User: The target is the HPr domain-containing protein from Bacteria, possibly one domain of a longer chain.
Target sequence: METLNVSKKVMVQNAQGLHARPADLFVKTANRYSSSIEVTKGSETVDGKSILNILTLAAEQGTELEIHAIGDDANEALAALTELFEQGFE
Starting binder, a minibinder of 63 residues: SPIAKAAKEGIKEIKRLAKSPAQAKKFISKLSQKIYDLVEAGKLTLKNVKKAIDEVIKDLKNN

This is the structural model for those sequences.
């Protein structure tokens, strides 16, 4: 079994940032996949499946993040999470 | 953001008080669940986050 390790940079476009409802949507989406998900802001990396961790990032509009996915469904996870950022969590 | 700052401080305090990395992980997970429940209920406020942290810290000290 081959474990995939992929990553992509995303931009927080929505005015509210990665708070309450956008953070909830991110975490719910990430939890649909078996891959481990990490989110990096600068030098800070957190568990993307933890609402507590995501909130600690305080990622505001204009912040660049990197999403890291490791696992069998890593490409699917990354695509779904990237789509959230591209759509501004609408 | 005040909530992000409070969350970071709460995690730091749990790590400081925990007797082991495993205990820290357990109680951070308890806090994460409480925060998740607040978000789902539409009650994610600084007051409620601080209350959730205090509850987890109290639970940690009693174990």
């Amino acid at each position: 079994m081959e474990t995939l390790n992929v990553s992509k940079k995303v931009m927080v476009q929505n005015a509210q940032g990665l708070h309450a409802r956008p953070a909830d949507l991110f975490v719910k989406t990430a939890n649909r996949y078996s891959s481990s998900i990490e989110v990096t802001k600068g030098s800070e990396t957190v568990d993307g499946k933890s609402i507590l961790n995501i909130l600690t990032l305080a990622a505001e509009q204009g912040t660049e993040l990197e999403i890291h996915a490791i696992g069998d469904d890593a490409n699917e996870a990354l695509a779904a999470l990237t789509e959230l950022f591209e759509q501004g969590f609408e | 953001s005040p909530i992000a700052k409070a969350a970071k401080e709460g995690i730091k305090e749990i790590k400081r008080l925990a007797k082991s990395p495993a205990q820290a992980k357990k109680f951070i997970s308890k806090l994460s669940q409480k925060i998740y429940d607040l978000v789902e209920a539409g009650k994610l406020t600084l007051k409620n986050v601080k209350k959730a942290i205090d509850e987890v810290i109290k639970d940690l000290k009693n174990n």
Everything said here about structure and binding is computed, not measured. The first edit is Lys8Glu, in the binder's first helix. Lys8 forms a salt bridge with target Glu44 and packs against target Thr56. What does reversing its charge do?

Reply: Lys8Glu is expected to make a much weaker binder, so the starting design remains the reference. The salt bridge disappears, and Glu8 now sits near Glu44 with the same negative charge. The contact with Thr56 is lost too. Repulsion where there was attraction is the likely reason: this edge of the target, next to an acidic residue, suits a positive side chain.

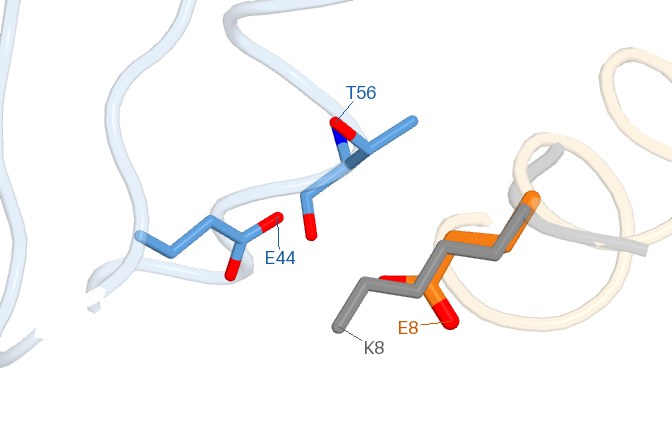
Lys8Glu on the binder, drawn with target residues Glu44 and Thr56; the old side chain is gray, the new one orange and the target blue. Here and below, any dashes link polar atoms that lie close in one sampled model; a bond that most other predictions lack is treated as absent in the text.

User: Next is Ala4Leu/Ala7Asn, also in helix 1. Ala4 packs on target Thr56 and Ala58, while Ala7 only grazes Leu52 and Thr56. One edit adds bulk and the other adds polarity. How does the pair fare?

Reply: The pair is predicted to impair binding severely, and neither edit is kept. The model no longer settles on a reliable placement for the binder, so there are no new contacts to read. Leu4 may be too large for a spot that alanine fills, and Asn7 may be too polar beside Leu52, but the two edits arrive together and the prediction can't say which does the harm.

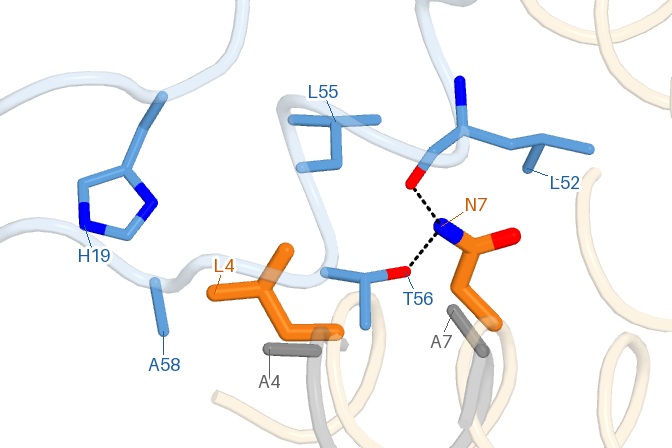
Ala4Leu/Ala7Asn on the binder, with target residues His19, Leu52, Leu55, Thr56 and Ala58.

User: Now Ser32Asp, in the binder's second helix. Ser32 hydrogen-bonds to target Ser50 and packs on Leu52. Aspartate is a little larger and carries a negative charge. What changes?

Reply: The modelled interaction gets stronger, by a plain margin, and the design with Asp32 becomes the reference. Asp32 keeps the hydrogen bond to Ser50 and the packing on Leu52. It also packs on Ser50, and its side chain hydrogen-bonds to the target's backbone at Ile51 and Leu52. Those added polar contacts probably account for the gain: aspartate can accept several hydrogen bonds at once, which suits this stretch of the target.

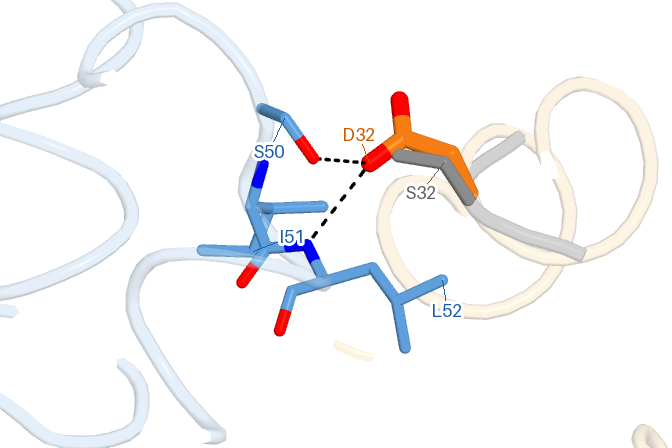
Ser32Asp on the binder, with target residues Ser50, Ile51 and Leu52.

User: With Asp32 in place, the next design is Asp32Glu/Ile35Met. Glutamate keeps the charge on a longer side chain. Ile35, one turn further along helix 2, packs on target Ile51, and methionine is longer and more flexible. Does the extra reach matter?

Reply: This design is predicted to destabilize the complex strongly, so Asp32 and Ile35 both stay. The contacts hardly foretell it. Glu32 retains every hydrogen bond that Asp32 makes and even adds packing on Ile51. Met35 gives up Ile51 and packs on Leu52 instead. The longer side chains may fit less well, but that is a guess, and the prediction doesn't separate the two edits.

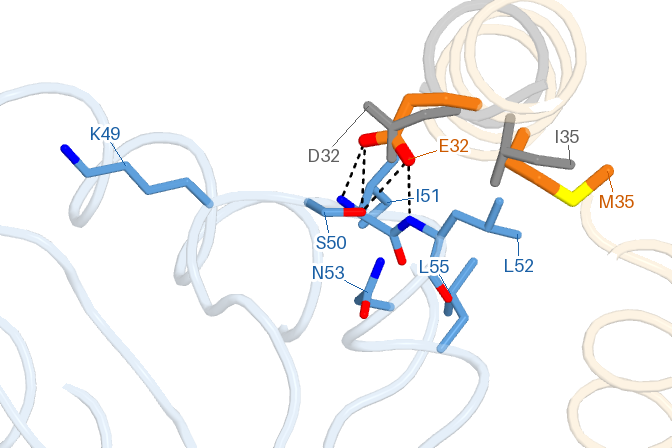
Asp32Glu/Ile35Met on the binder, with target residues Lys49, Ser50, Ile51, Leu52, Asn53 and Leu55.

User: What about Ile3Asn/Asp32Tyr? Ile3, near the start of helix 1, packs on target His19. Asp32 is the residue that hydrogen-bonds to Ser50 and to the backbone at Ile51 and Leu52. One edit swaps a greasy side chain for a polar one, and the other swaps a small acid for a large aromatic ring.

Reply: It is expected to be a far weaker binder than the reference, which stands unchanged. No dependable docked arrangement comes out of the model, so the new side chains can't be assigned contacts. Tyrosine is bulky and lacks aspartate's charge, so it is a poor stand-in for the old hydrogen bonding. Losing Ile3's hydrophobic side chain could also hurt, and the blame can't be divided.

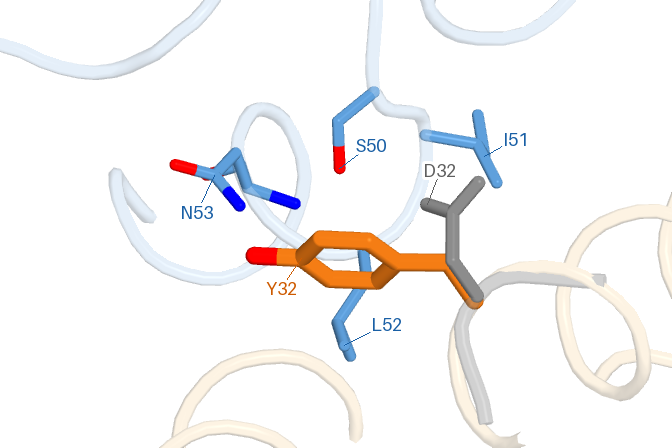
Asp32Tyr on the binder, laid onto the earlier design's pose, with target residues Ser50, Ile51, Leu52 and Asn53.

User: The next design is Ala4Thr/Val39Phe. Ala4 packs on Thr56 and Ala58 of the target. Val39, in helix 2, packs on target Ala20 and Asp24. Both edits add size, phenylalanine much more than threonine. Is there room?

Reply: Apparently not: the pair is predicted to impair binding by a wide margin, and the reference keeps Ala4 and Val39. Once again the model finds no trustworthy placement. A large aromatic ring where valine sits beside Ala20 may crowd the interface, and threonine may do the same near Ala58. Either edit, or both, could be responsible.

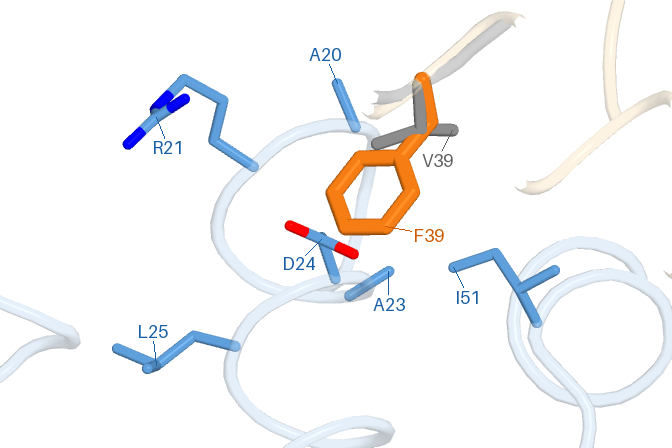
Val39Phe on the binder, laid onto the earlier design's pose, with target residues Ala20, Arg21, Ala23, Asp24, Leu25 and Ile51.

User: Ile28Val is a gentler edit. Ile28 is in helix 2 and makes only slight contact with target Leu52. Valine is also hydrophobic, just smaller. Does the difference register?

Reply: No real change is predicted in binding, and Ile28 stays in the reference. Val28 makes the same slight contact with Leu52. With so little of the interface resting on this side chain, trimming it probably costs little.

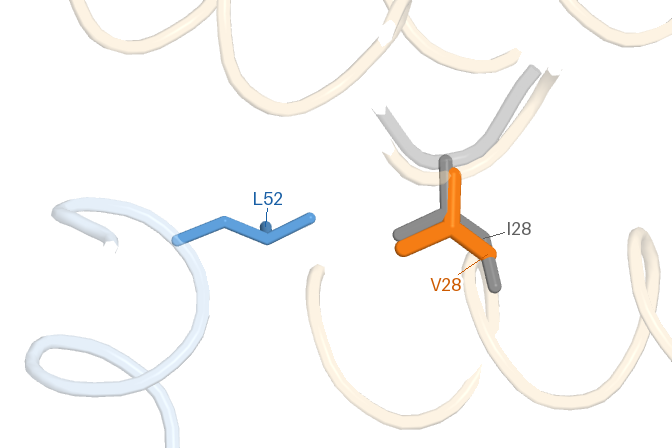
Ile28Val on the binder, with target residue Leu52.

User: Consider Ala7Met in helix 1. Ala7 lies close to target Leu52 and Thr56 without really packing on either. Methionine offers a much longer hydrophobic side chain. Does it find something to hold?

Reply: It does, yet the design is predicted to bind about as well as the reference, so Ala7 is retained. Met7 packs on Leu52, Leu55 and Thr56, while neighboring Ala4 loses its contact with Ala58. The new hydrophobic packing may be offset by that loss. More contact at one residue doesn't guarantee a better complex.

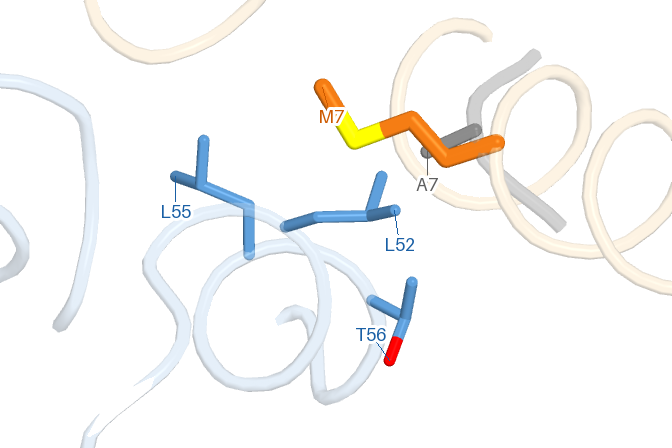
Ala7Met on the binder, with target residues Leu52, Leu55 and Thr56.

User: Val39Lys returns to helix 2. Val39 packs on target Ala20 and Asp24. A lysine there could be drawn to the acidic Asp24, but it gives up a compact hydrophobic side chain. Which effect dominates?

Reply: The modelled interaction gets much weaker, and Val39 remains. The model offers no reliable pose, so no contact between Lys39 and Asp24 can be claimed. This edit stands alone, so the predicted loss belongs to it. Most likely a long, charged side chain is a poor replacement for valine's hydrophobic packing, whatever attraction Asp24 might provide.

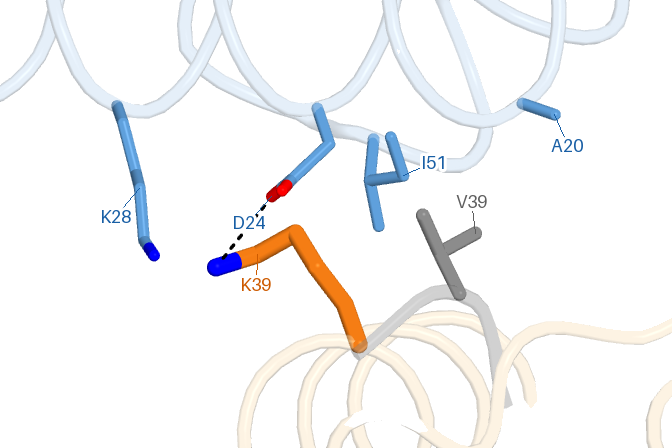
Val39Lys on the binder, with target residues Ala20, Asp24, Lys28 and Ile51.

User: Phe27Tyr adds a hydroxyl group to an aromatic residue in helix 2. Phe27 has no lasting contact with the target. Can the edit still matter?

Reply: Binding is predicted to stay level with the reference, which keeps Phe27. Tyr27 doesn't touch the target steadily either. The two side chains are both aromatic and similar in size, so a small change away from the interface plausibly passes unnoticed.

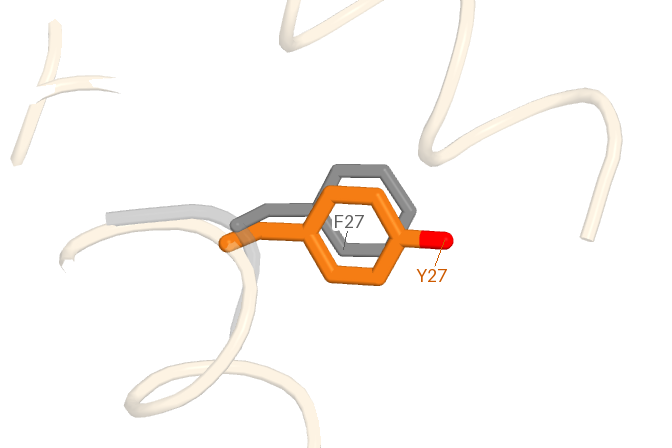
Phe27Tyr on the binder, with no target residue close enough to be drawn.

User: Now Ile35Gly/Tyr36Arg, two neighbors in helix 2. Ile35 packs on target Ile51, and Tyr36 packs on Lys28 and Ile51. Glycine removes a whole side chain, and arginine replaces an aromatic ring with a positive charge. What happens?

Reply: This design is expected to bind far more weakly, and both original residues stay. Gly35 is left barely in reach of Ile51. Arg36 still packs on Ile51 but no longer on Lys28, whose positive charge it shares. Lost hydrophobic contact and an unfavorable charge pairing are both plausible causes, and the paired edit doesn't rank them.

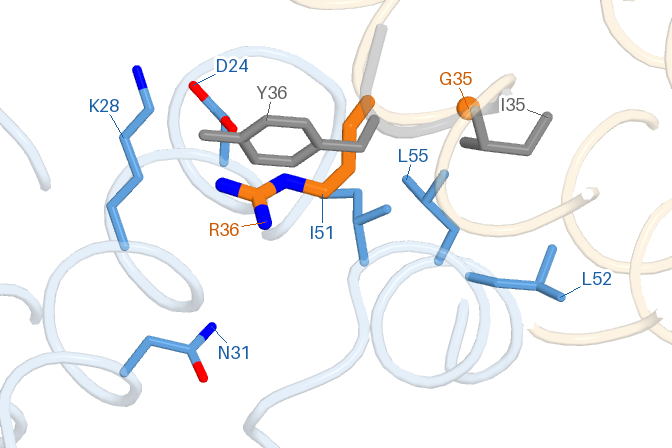
Ile35Gly/Tyr36Arg on the binder, with target residues Asp24, Lys28, Asn31, Ile51, Leu52 and Leu55.

User: Asp32Gln tests position 32 alone. Glutamine is polar and can hydrogen-bond, but it is longer than aspartate and has no charge. Is polarity enough?

Reply: Not by the predictions: Asp32Gln is predicted to destabilize the complex markedly, and Asp32 is kept. Gln32 holds on to the hydrogen bond with Ser50 and the packing on Ser50 and Leu52. It loses the hydrogen bonds to the target's backbone at Ile51 and Leu52. That loss is a likely contributor, since nothing else changes in the listed contacts.

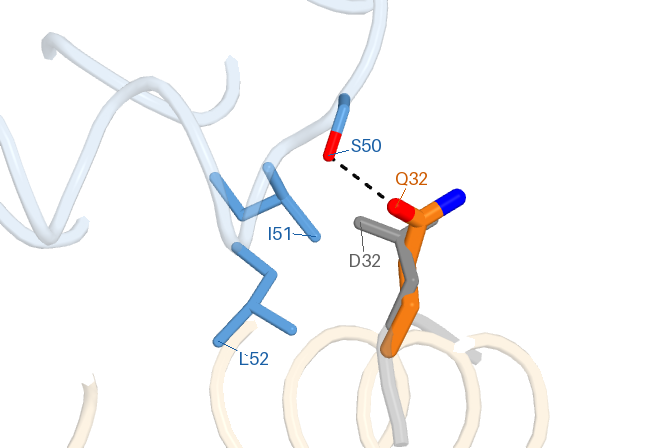
Asp32Gln on the binder, with target residues Ser50, Ile51 and Leu52.

User: The next design is Ile35Thr/Glu40Gln, both in helix 2. Ile35 packs on Ile51. Glu40 forms a salt bridge with target Lys28 but also lies near Asp24, which has the same charge. Threonine is smaller and more polar than isoleucine, and glutamine is neutral. Where does this land?

Reply: It lands about level with the reference in predicted binding, so neither edit is carried forward. Thr35 still packs on Ile51. Gln40 hydrogen-bonds to both Asp24 and Lys28, giving up the salt bridge but also the like-charge clash. A benefit at one position could be hiding a cost at the other, though the pair alone can't show it.

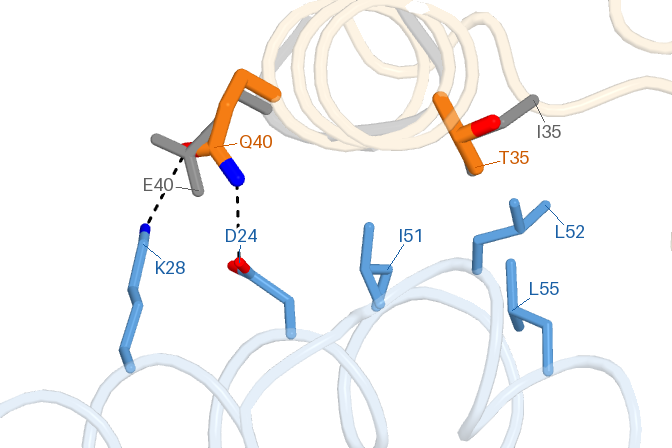
Ile35Thr/Glu40Gln on the binder, with target residues Asp24, Lys28, Ile51, Leu52 and Leu55.

User: What of Ile11Val/Glu40Leu? Ile11, in helix 1, packs on target Leu52, and valine trims it slightly. At position 40, leucine also removes the charge, but it can't hydrogen-bond through its side chain.

Reply: The complex is predicted to be much less stable, and the reference keeps Ile11 and Glu40. Val11 still packs on Leu52, whereas Leu40 just brushes Lys28. Elsewhere there are gains: Ile3 packs on Leu55, Tyr36 on Val27, and the backbone of Val39 hydrogen-bonds to Lys28. Against them, Ala4 loses Thr56 and Ala58, and Lys8 loses its salt bridge with Glu44. A hydrophobic side chain seems a poor match for the charged pair Asp24 and Lys28, but Ile11Val may share in the result.

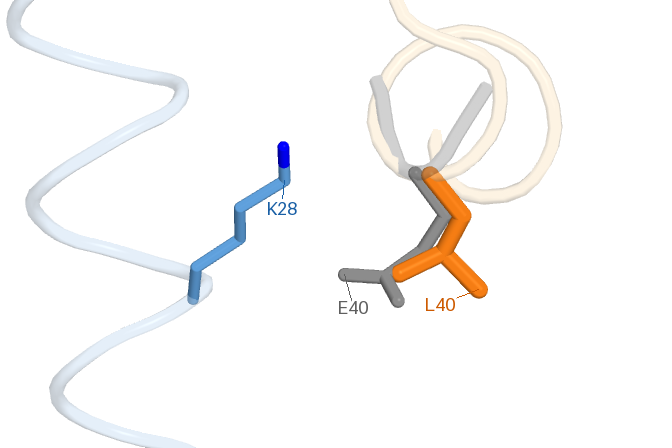
Glu40Leu on the binder, with the old binder laid onto the new pose and target residue Lys28 shown.

User: Glu40Gln comes back with a different partner in Glu40Gln/Asn63Gln. Asn63 is the binder's last residue, in a loop with no steady contact with the target. How does this combination compare?

Reply: It is predicted to improve binding clearly, and Gln40 and Gln63 both enter the reference. Gln40 again hydrogen-bonds to Asp24 and Lys28. Relief from the like charge near Asp24, with polar contact to both residues kept, is the likeliest source of the gain. Gln63 has no steady contact with the target either, so the contacts give it no visible role, but the pair doesn't rule one out.

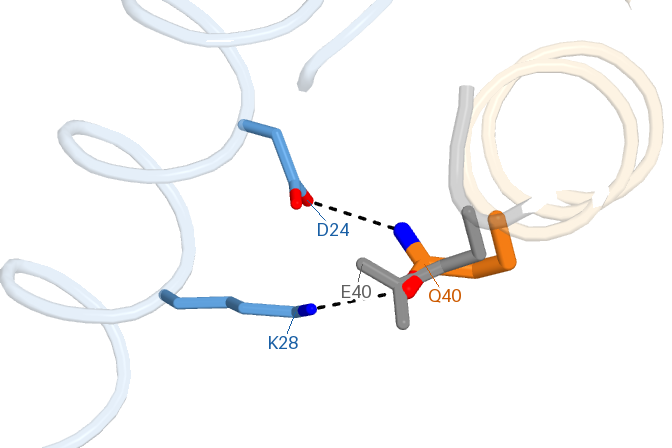
Glu40Gln on the binder, with target residues Asp24 and Lys28.

User: Against that updated reference, Ile35Trp puts a large aromatic side chain where Ile35 packs on target Ile51. Does more surface help here?

Reply: Ile35Trp is expected to be a much weaker binder, so Ile35 stays. Trp35 packs on Leu52 and Leu55 instead of Ile51, and Val39 picks up contact with Ile51. Meanwhile Ala4 loses Thr56, Leu44 loses Leu55, and the salt bridge between Lys8 and Glu44 breaks. The bulk of tryptophan probably disturbs how the binder sits, at a cost beyond its own new packing.

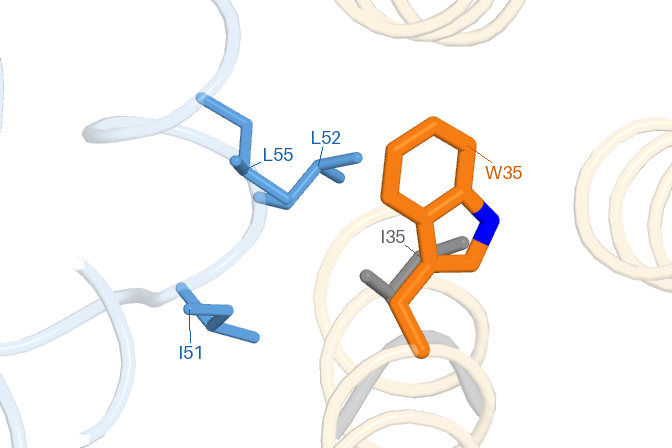
Ile35Trp on the binder, with target residues Ile51, Leu52 and Leu55.

User: Asp32Leu replaces the acid in helix 2 with a hydrophobic side chain of moderate size. Leu52 is close by, but so are Ser50 and the backbone that Asp32 hydrogen-bonds to. Which matters more?

Reply: The polar side, it seems: Asp32Leu is predicted to weaken binding greatly, and Asp32 remains. The model gives no reliable arrangement for the complex. Leucine's side chain can't form the hydrogen bonds that aspartate makes, which is the simplest explanation for the loss.

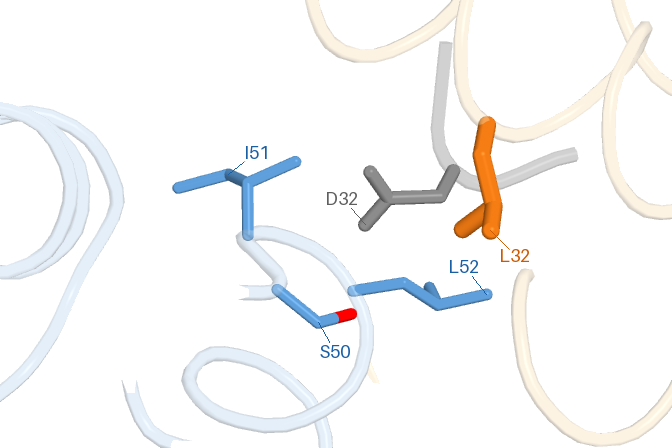
Asp32Leu on the binder, with target residues Ser50, Ile51 and Leu52.

User: Which design is the overall best, and what does this target want from a binder?

Reply: The best is the reference carrying Ser32Asp, Glu40Gln and Asn63Gln. It is predicted to bind far more strongly than the starting design.
Final binder sequence: SPIAKAAKEGIKEIKRLAKSPAQAKKFISKLDQKIYDLVQAGKLTLKNVKKAIDEVIKDLKNQ

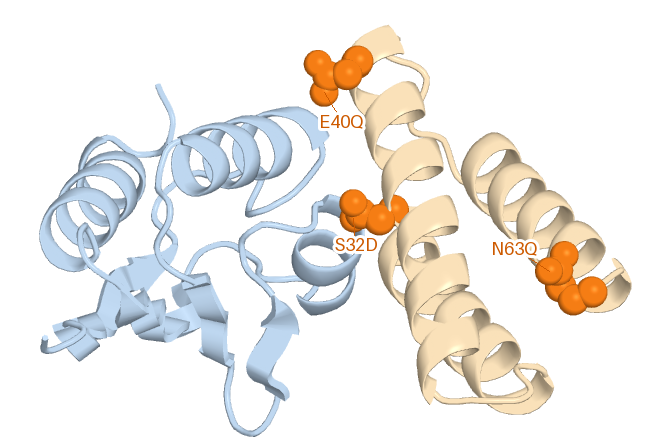
The whole final complex, with the target pale blue, the binder pale orange and the side chains that differ from the start shown as orange spheres.

The predictions favor a largely hydrophobic contact surface framed by a few well-matched polar residues. At position 32, they favor aspartate, which reaches Ser50 and the backbone at Ile51 and Leu52. Glutamine and leucine each fare much worse alone; glutamate and tyrosine do so only alongside other edits. Position 8 wants a positive charge facing Glu44, and a negative one should be avoided.

Position 40 sits between Asp24 and Lys28, where neutral, polar glutamine looks best, though its gain comes together with Asn63Gln. Leucine there belongs to a much weaker pair.

Val39 is best left compact and hydrophobic: lysine fails alone, and phenylalanine fails in a pair. Ile35 suits Ile51, and tryptophan is too disruptive. Threonine may be tolerated, since its pair with Glu40Gln holds level. Ala4 probably needs to stay small, though its larger replacements are tried only in pairs. Ile11, Leu31, Tyr36 and Leu44 supply further packing, but no edit tests any of them alone.

Positions 7, 27 and 28 accept the similar or hydrophobic replacements tried singly, with no predicted benefit. The broader lesson is to match charge and size to the neighboring target residues, and not to count added contacts as a gain by themselves.